# Mutations in a nanobody directed at a DUF5666 domain-containing protein

A loop arginine stood out at the site on the target, a DUF5666 domain-containing protein: the starting nanobody packed against it, paired with its charge and hydrogen-bonded to its backbone. All structures were computed, and effects on binding were estimated from the modelled interfaces rather than measured.

Target sequence: MKLRWIVFLLAVLATLPAFAHGDKKHVIGTIEKISPESVTVKTEDGKSVDVKLAATTAYVTKDRKPAKFSDVAVGQRVVIHATSKGADLIADEVQYAPAGAGAKSGG

Starting nanobody: QVQLVESGGGLVQAGGSLRLSCAASGFTSSDYWTYWYRQAPGKEREWVAAISSDGSDTEYADSVKGRFTISRDNAKNTVYLQMNSLKPEDTAVYYCYVARGDTYWGQGTQVTVSA

Predicted complex (target, then binder):
Amino acid sequence: MKLRWIVFLLAVLATLPAFAHGDKKHVIGTIEKISPESVTVKTEDGKSVDVKLAATTAYVTKDRKPAKFSDVAVGQRVVIHATSKGADLIADEVQYAPAGAGAKSGG
Amino acid sequence: QVQLVESGGGLVQAGGSLRLSCAASGFTSSDYWTYWYRQAPGKEREWVAAISSDGSDTEYADSVKGRFTISRDNAKNTVYLQMNSLKPEDTAVYYCYVARGDTYWGQGTQVTVSA
Repeated sequence: MKLRWIVFLLAVLATLPAFAHGDKKHVIGTIEKISPESVTVKTEDGKSVDVKLAATTAYVTKDRKPAKFSDVAVGQRVVIHATSKGADLIADEVQYAPAGAGAKSGG
Repeated sequence: QVQLVESGGGLVQAGGSLRLSCAASGFTSSDYWTYWYRQAPGKEREWVAAISSDGSDTEYADSVKGRFTISRDNAKNTVYLQMNSLKPEDTAVYYCYVARGDTYWGQGTQVTVSA
């Protein structure tokens, strides 16, 4: 093994702090519980994942139309873009599929 | 008090480039995700691109992937949309949007792409 490989590894490690901004996580599943402080998502593998909500959390529909926290409900499919901070996941964006948006209007 | 101002629109030939700016005032835009939307006459406003608060995560509509780049300069409280390889189908009013409590849209900037 040549010493040049060790130097390359050290140079790559020196840039890892910038890569730490990639602590972004996607939480995908169905909403089990929701409150103003957090949402619990059941993922495809059956695990329940808690994500904290913040005043800065954006809410959009699946088609990226603007929405509000009050539009989000238990049973909806979601994709949450979150940031990992220690043991916590903090939601940056909650993207939800309205549960039969036309069907709910029952018109 | 709270304001988003888009600029940089104009008339450009197909294949050309434009850079749009979304300048925020009255709040710190780096606390929020910022989105670009566009609306052609007689059509619904459609999503174009999104950028995370720190700029590390970007997403694009399929119709603009590889041609448009969203970026931000948080020291200037400004988000950008670099539009390359423009097509007549990109003709629209472009709006920036930030979802904070109240919904905030800018007034829009017209982009017109001639064949």

Numbering is sequential along each chain and follows no antibody scheme. Residues belong to the nanobody unless assigned to the target.

The arginine, target Arg64, met framework residues Tyr37 and Trp47 and formed a salt bridge with Glu59, while Tyr37, Tyr97 and Trp105 gathered around target Pro66. CDR1 lay across the target's strands, and Asp54 in CDR2 paired with target Lys24. Each variant was compared with its parent, the best design at that point.

## p.Tyr32Thr + p.Tyr35Glu + p.Asp54Tyr

The combination p.Tyr32Thr + p.Tyr35Glu + p.Asp54Tyr was predicted to be deleterious. In the parent, Tyr32 rested on target Thr56, Tyr35 hydrogen-bonded to target Glu93, and Asp54 paired with target Lys24. The variant could not be placed reliably. Repulsion between Glu35 and target Glu93 was plausible, but no mutation could be blamed individually.

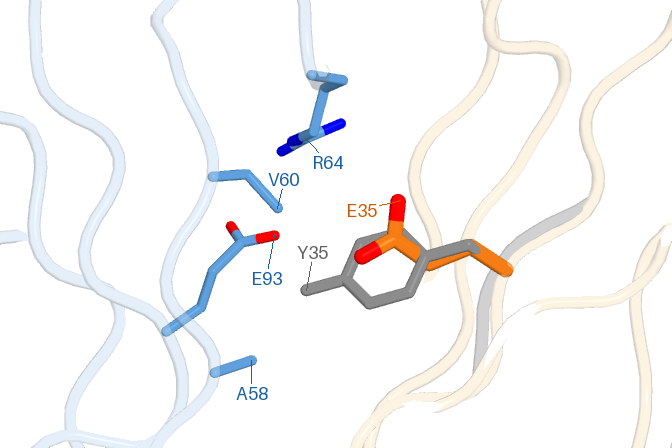
The p.Tyr35Glu site, overlaid on the parent's pose, with the old side chain gray, the new one orange and target Ala58, Val60, Arg64 and Glu93 blue. The close-ups each come from a single predicted structure, whose polar contacts are dashed; some don't hold up in repeat predictions, and the text doesn't count them.

## p.Tyr35Phe

On its own, p.Tyr35Phe was predicted to be deleterious. This CDR1 tyrosine had packed against target Ala58, Val60 and Glu93, hydrogen-bonding to the last. Phenylalanine kept the ring without its hydroxyl, and the binding mode became uncertain, suggesting that the hydrogen bond mattered.

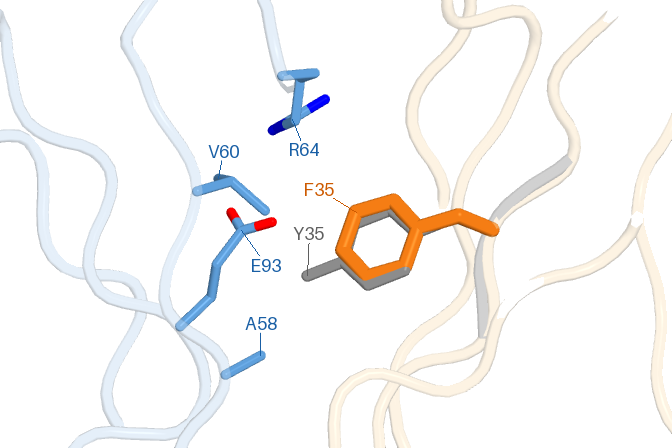
The p.Tyr35Phe mutation on the parent's pose, with target Ala58, Val60, Arg64 and Glu93.

## p.Trp33Pro

The prediction for p.Trp33Pro in CDR1 was neutral, and the parent was kept. Tryptophan had lain against target His81, Asp92 and Glu93, whereas the proline variant had no dependable placement. The contacts did not explain why removing so large a ring cost so little.

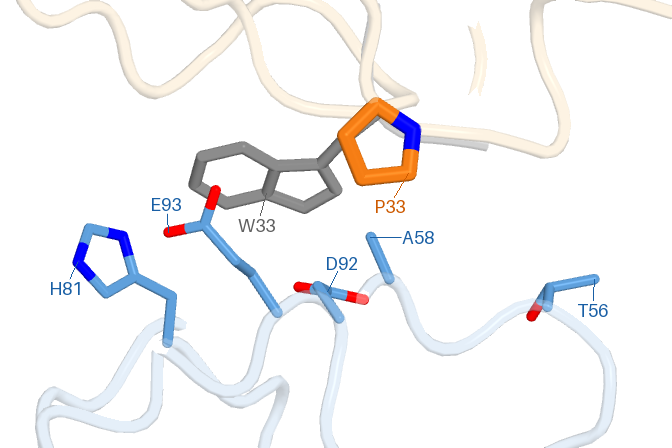
The p.Trp33Pro mutation near target His81, Asp92 and Glu93.

## p.Ser53Asn

In CDR2, p.Ser53Asn was predicted to be beneficial and was carried forward. Serine had made no consistent target contact, but asparagine hydrogen-bonded to target Lys24. Its longer side chain probably brought an acceptor oxygen within reach of the lysine's amino group.

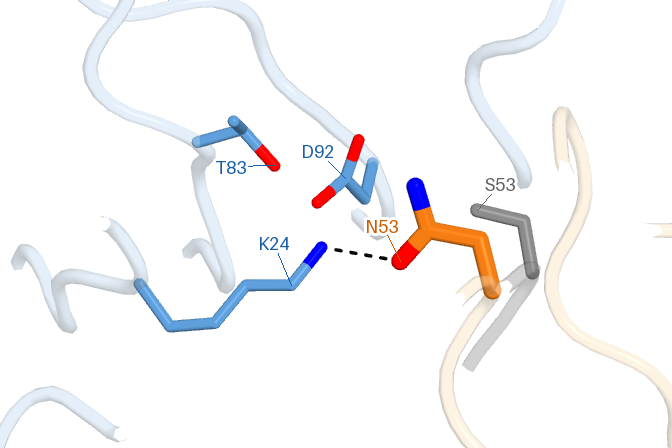
The p.Ser53Asn mutation with target Lys24, Thr83 and Asp92.

## p.Asn53His

At the same position, p.Asn53His was predicted to be strongly deleterious. The parent's hydrogen bond to target Lys24 gave way to a poorly defined complex. Histidine can also accept hydrogen bonds, but its bulkier ring may not have fitted where the amide did.

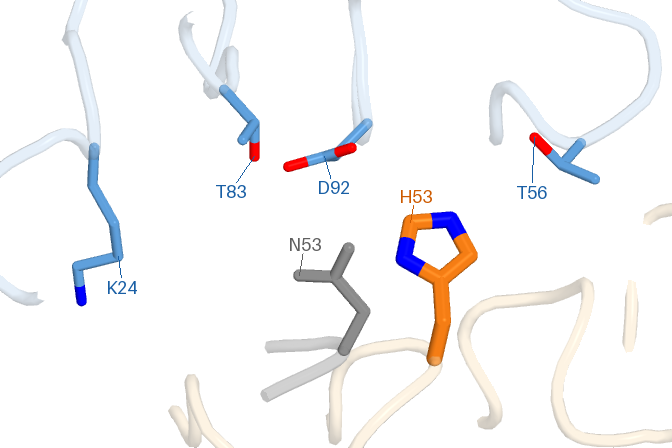
The p.Asn53His mutation with target Lys24, Thr56, Thr83 and Asp92.

## p.Tyr97Ile

The CDR3 mutation p.Tyr97Ile was predicted to be highly deleterious. Tyr97 had rested against target Pro66, and the variant found no reliable orientation. Aromatic faces pack well against proline rings, an arrangement that a branched aliphatic side chain probably could not reproduce.

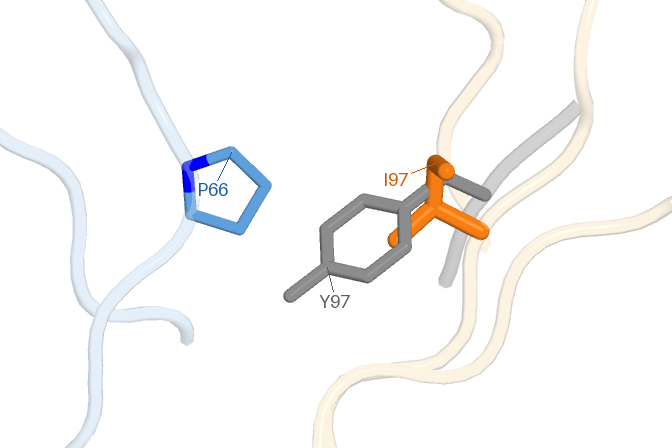
The p.Tyr97Ile mutation beside target Pro66.

## p.Trp33Tyr

Predicted to be beneficial, p.Trp33Tyr joined Asn53 in the parent. Tyrosine preserved tryptophan's packing against target Asp92 and Glu93 and formed a hydrogen bond to target His81. Asn53 also gained a hydrogen bond to target Asp92. A smaller ring with a polar tip appeared to suit this polar stretch of the target's strands.

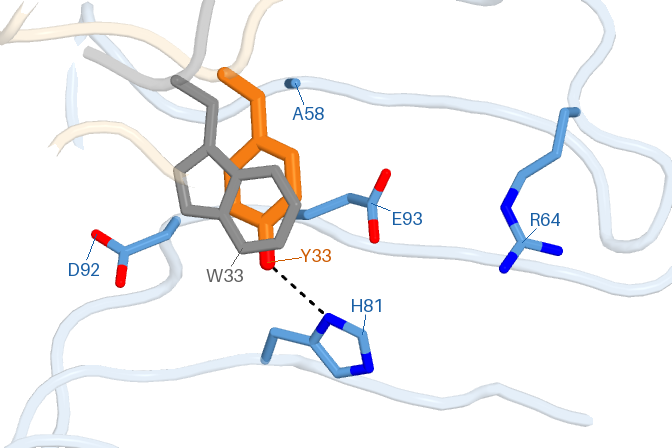
The p.Trp33Tyr mutation near target His81, Asp92 and Glu93.

## p.Ser29Thr

For p.Ser29Thr, the predicted effect was neutral, and serine stayed. Neither side chain at this CDR1 position engaged the target consistently, so the added methyl group presumably had nothing to pack against.

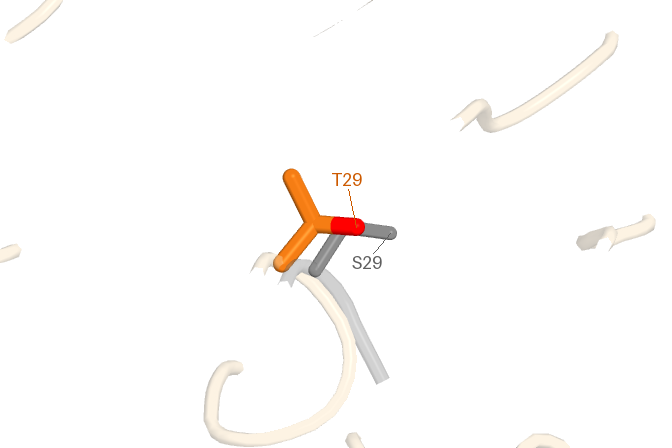
The p.Ser29Thr mutation, with no target residue close enough to draw.

## p.Tyr32Phe

The mutation p.Tyr32Phe was predicted to be neutral and was not retained. Both rings lay against target Thr56. The hydroxyl therefore seemed dispensable at this CDR1 position, unlike at position 35, where it had a hydrogen-bonding partner.

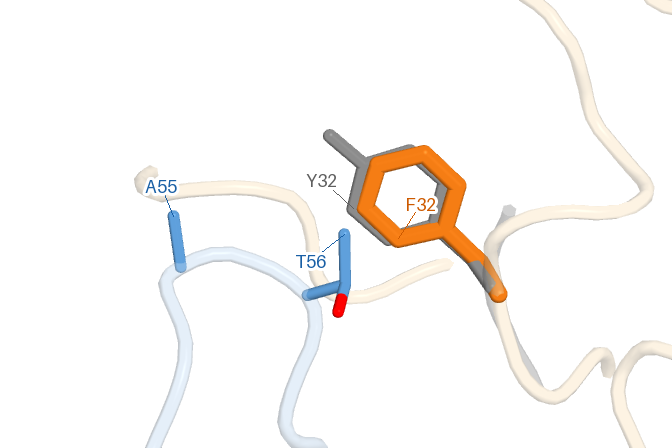
The p.Tyr32Phe mutation beside target Ala55 and Thr56.

## p.Tyr33Asn

Introducing p.Tyr33Asn was predicted to be severely deleterious. Tyrosine had hydrogen-bonded to target His81 and covered target Asp92 and Glu93; the variant's placement was unresolved. Asparagine was perhaps too short to do the same. The earlier neutral result for proline had been relative to tryptophan, which lacked that hydrogen bond.

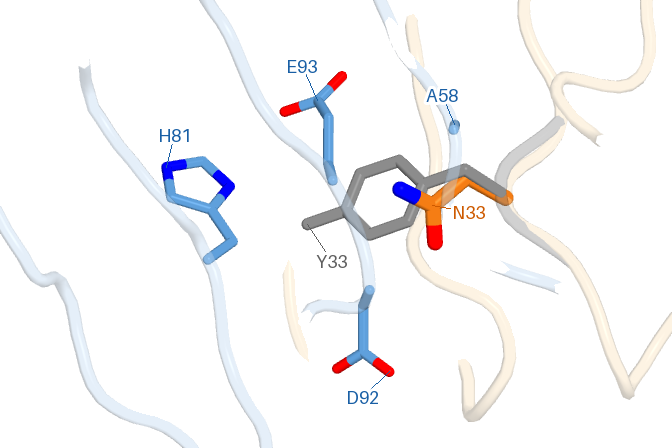
The p.Tyr33Asn mutation on the parent's pose, with target Ala58, His81, Asp92 and Glu93.

## p.Tyr97Leu

A deleterious effect was predicted for p.Tyr97Leu. Leucine still met target Pro66, but the interface shifted. Arg100 gained packing against target Thr56, and Gly101 made a main-chain hydrogen bond with the backbone of target Ala55. Meanwhile, Tyr32 left target Thr56, Tyr35 left target Ala58, and Asn53 lost its bond to target Asp92. Together with the isoleucine result, this suggested that Tyr97 helped to position the whole nanobody.

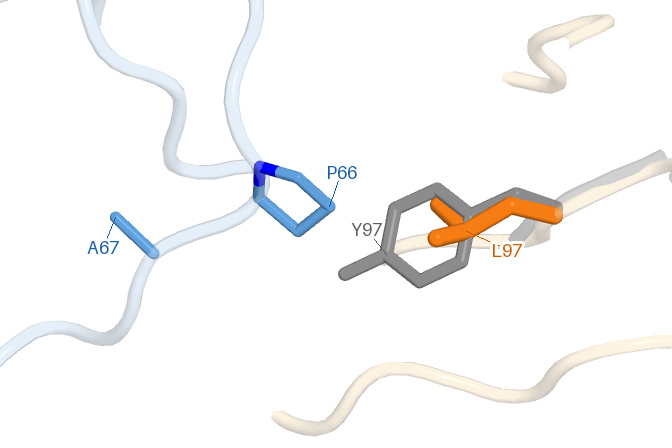
The p.Tyr97Leu mutation beside target Pro66 and Ala67.

## p.Thr28Ser + p.Ser52Asp + p.Thr103Glu

Together, p.Thr28Ser + p.Ser52Asp + p.Thr103Glu were predicted to be beneficial, and all were carried forward. In CDR2, Ser52 had only grazed target Lys24, whereas Asp52 formed a salt bridge with it. Position 28 in CDR1 remained uninvolved, Glu103 in CDR3 newly brushed target Pro66, and Asn53 lost its bond to target Asp92. The added charge pair was a plausible contributor, although no variant isolated it.

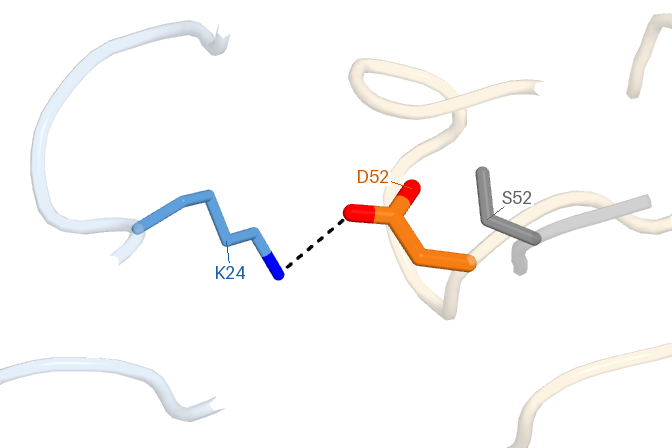
The p.Ser52Asp mutation beside target Lys24.

## p.Glu59Gly

The CDR2 mutation p.Glu59Gly was predicted to be deleterious. Glutamate had formed a salt bridge with target Arg64 while lying near the like charge of target Glu93. Glycine scarcely reached the arginine. Losing the bridge, perhaps along with added backbone flexibility, apparently outweighed any relief from repulsion.

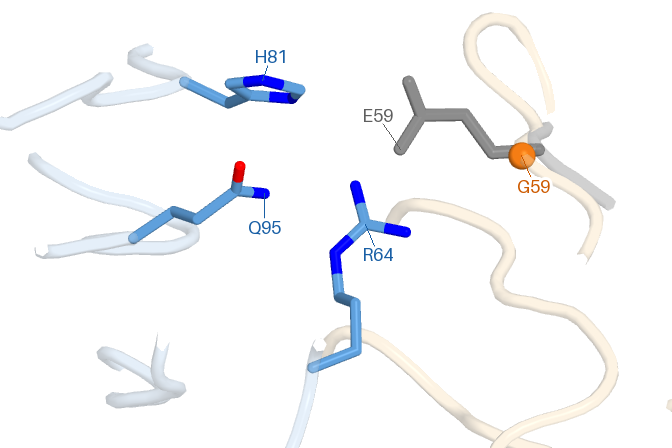
The p.Glu59Gly mutation with target Arg64, His81 and Gln95.

## p.Ser29Ile

With p.Ser29Ile, the prediction was neutral and the parent stood. Isoleucine, like serine and threonine, made no lasting target contact, consistent with a position outside the interface.

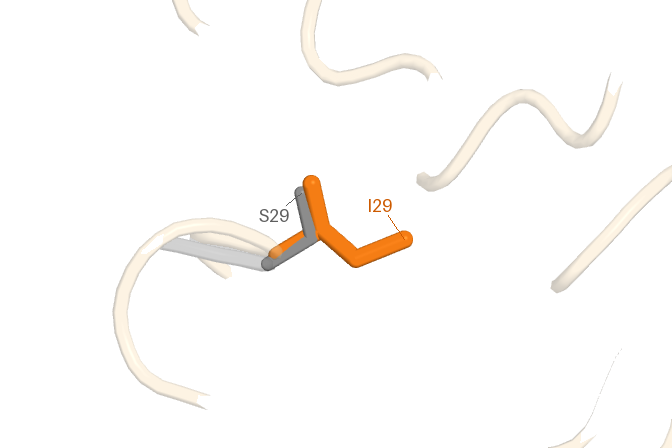
The p.Ser29Ile mutation, with no target residue within drawing range.

## p.Tyr35His

The variant p.Tyr35His was predicted to be strongly deleterious, and its orientation on the target was uncertain. Tyrosine had packed against target Ala58 and Val60 while hydrogen-bonding to target Glu93. The shorter, more polar histidine probably could not both cover that nonpolar patch and reach the carboxylate.

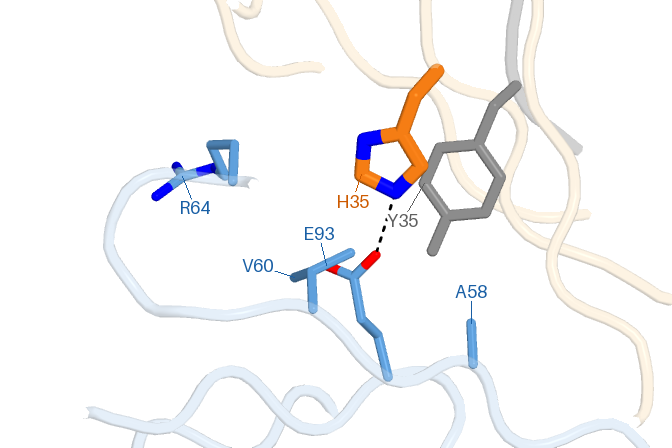
The p.Tyr35His mutation with target Ala58, Val60, Arg64 and Glu93.

## p.Tyr35Gly

For p.Tyr35Gly, the predicted effect was severely deleterious. No well-defined complex emerged. Glycine offered neither a ring for target Ala58 and Val60 nor a hydroxyl for target Glu93, and would presumably have left a cavity in the interface.

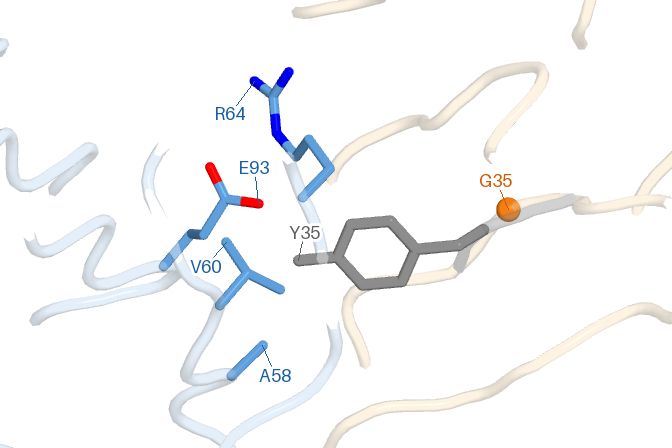
The p.Tyr35Gly mutation on the parent's pose, with target Ala58, Val60, Arg64 and Glu93.

## p.Gly101Leu

In CDR3, p.Gly101Leu was predicted to be deleterious. Neither residue touched the target consistently, so the contacts gave no explanation. The loop may have relied on a backbone conformation more accessible to glycine.

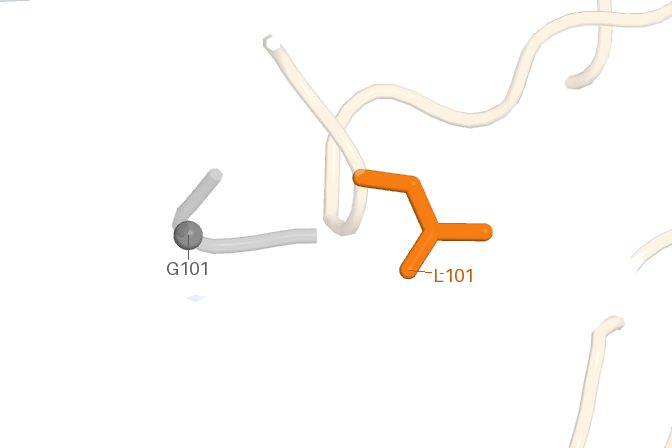
The p.Gly101Leu mutation, with the parent overlaid on the variant's pose and no target residue near enough to draw.

## p.Tyr32Phe + p.Tyr35Lys + p.Gly101Lys

The combination p.Tyr32Phe + p.Tyr35Lys + p.Gly101Lys was predicted to be highly deleterious and gave no trustworthy binding mode. In the parent, Tyr32 met target Thr56, Tyr35 engaged target Ala58, Val60 and Glu93, and Gly101 had no regular partner. Because p.Tyr32Phe alone had been neutral in an earlier parent, the lysines were the likelier cause, though their effects could not be separated.

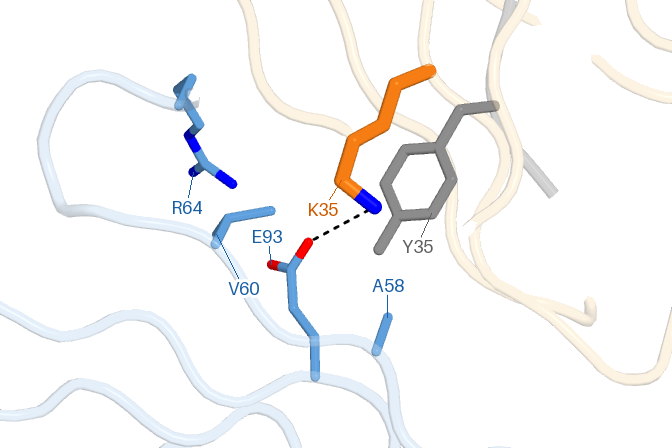
The p.Tyr35Lys mutation with target Ala58, Val60, Arg64 and Glu93.

## p.Thr34Met

The CDR1 mutation p.Thr34Met was predicted to be beneficial and was retained. Neither residue made a persistent target contact, although Glu103 now packed against target Pro66. Direct contacts thus did not explain the gain; methionine may have altered the internal packing beneath Tyr33 and Tyr35.

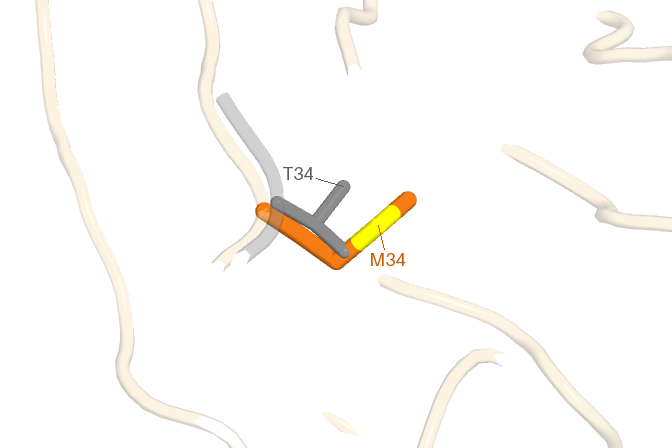
The p.Thr34Met mutation, with no target residue close enough to show.

## p.Thr28Ser + p.Trp33Tyr + p.Thr34Met + p.Ser52Asp + p.Ser53Asn + p.Thr103Glu

The best design overall carried these six mutations. It was predicted to be far better than the starting nanobody, and its interface was modelled with confidence.

Final nanobody: QVQLVESGGGLVQAGGSLRLSCAASGFSSSDYYMYWYRQAPGKEREWVAAIDNDGSDTEYADSVKGRFTISRDNAKNTVYLQMNSLKPEDTAVYYCYVARGDEYWGQGTQVTVSA

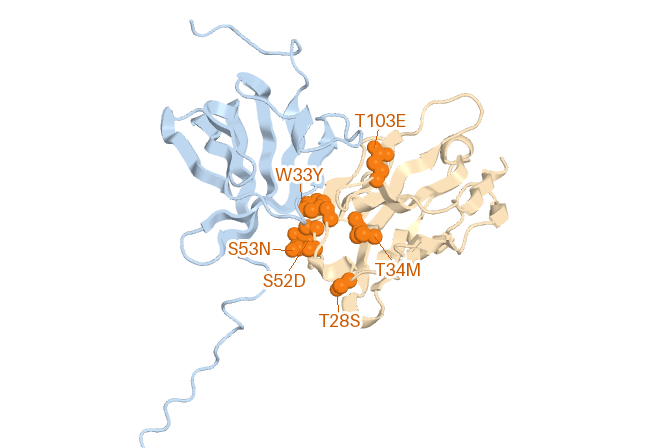
The final complex, with the target pale blue, the nanobody pale orange and side chains that differ from the start as orange spheres.

Over the target's strands, the predictions favored rings that combined packing with a hydrogen bond: Tyr35 against target Ala58, Val60 and Glu93, and Tyr33 against target His81, Asp92 and Glu93. At position 32, either tyrosine or phenylalanine served against target Thr56. Methionine was preferred to threonine at position 34, apparently indirectly.

The target's basic residues were best met by acidic and amide side chains, with Asp52, Asn53 and Asp54 around target Lys24 and Glu59 opposite target Arg64. At target Pro66, the predictions favored the aromatic Tyr97, with Glu103 alongside. Tyr37, Trp47 and Trp105 also lined that loop, Ala99 met target Ala58, and Asp57 hydrogen-bonded to target His26, but these positions were never varied.

The predictions disfavored every tested replacement of Tyr35, branched aliphatic residues at position 97, asparagine at 33, histidine at 53, glycine at 59 and leucine at 101. Enlarging the side chain at position 29 brought no predicted benefit.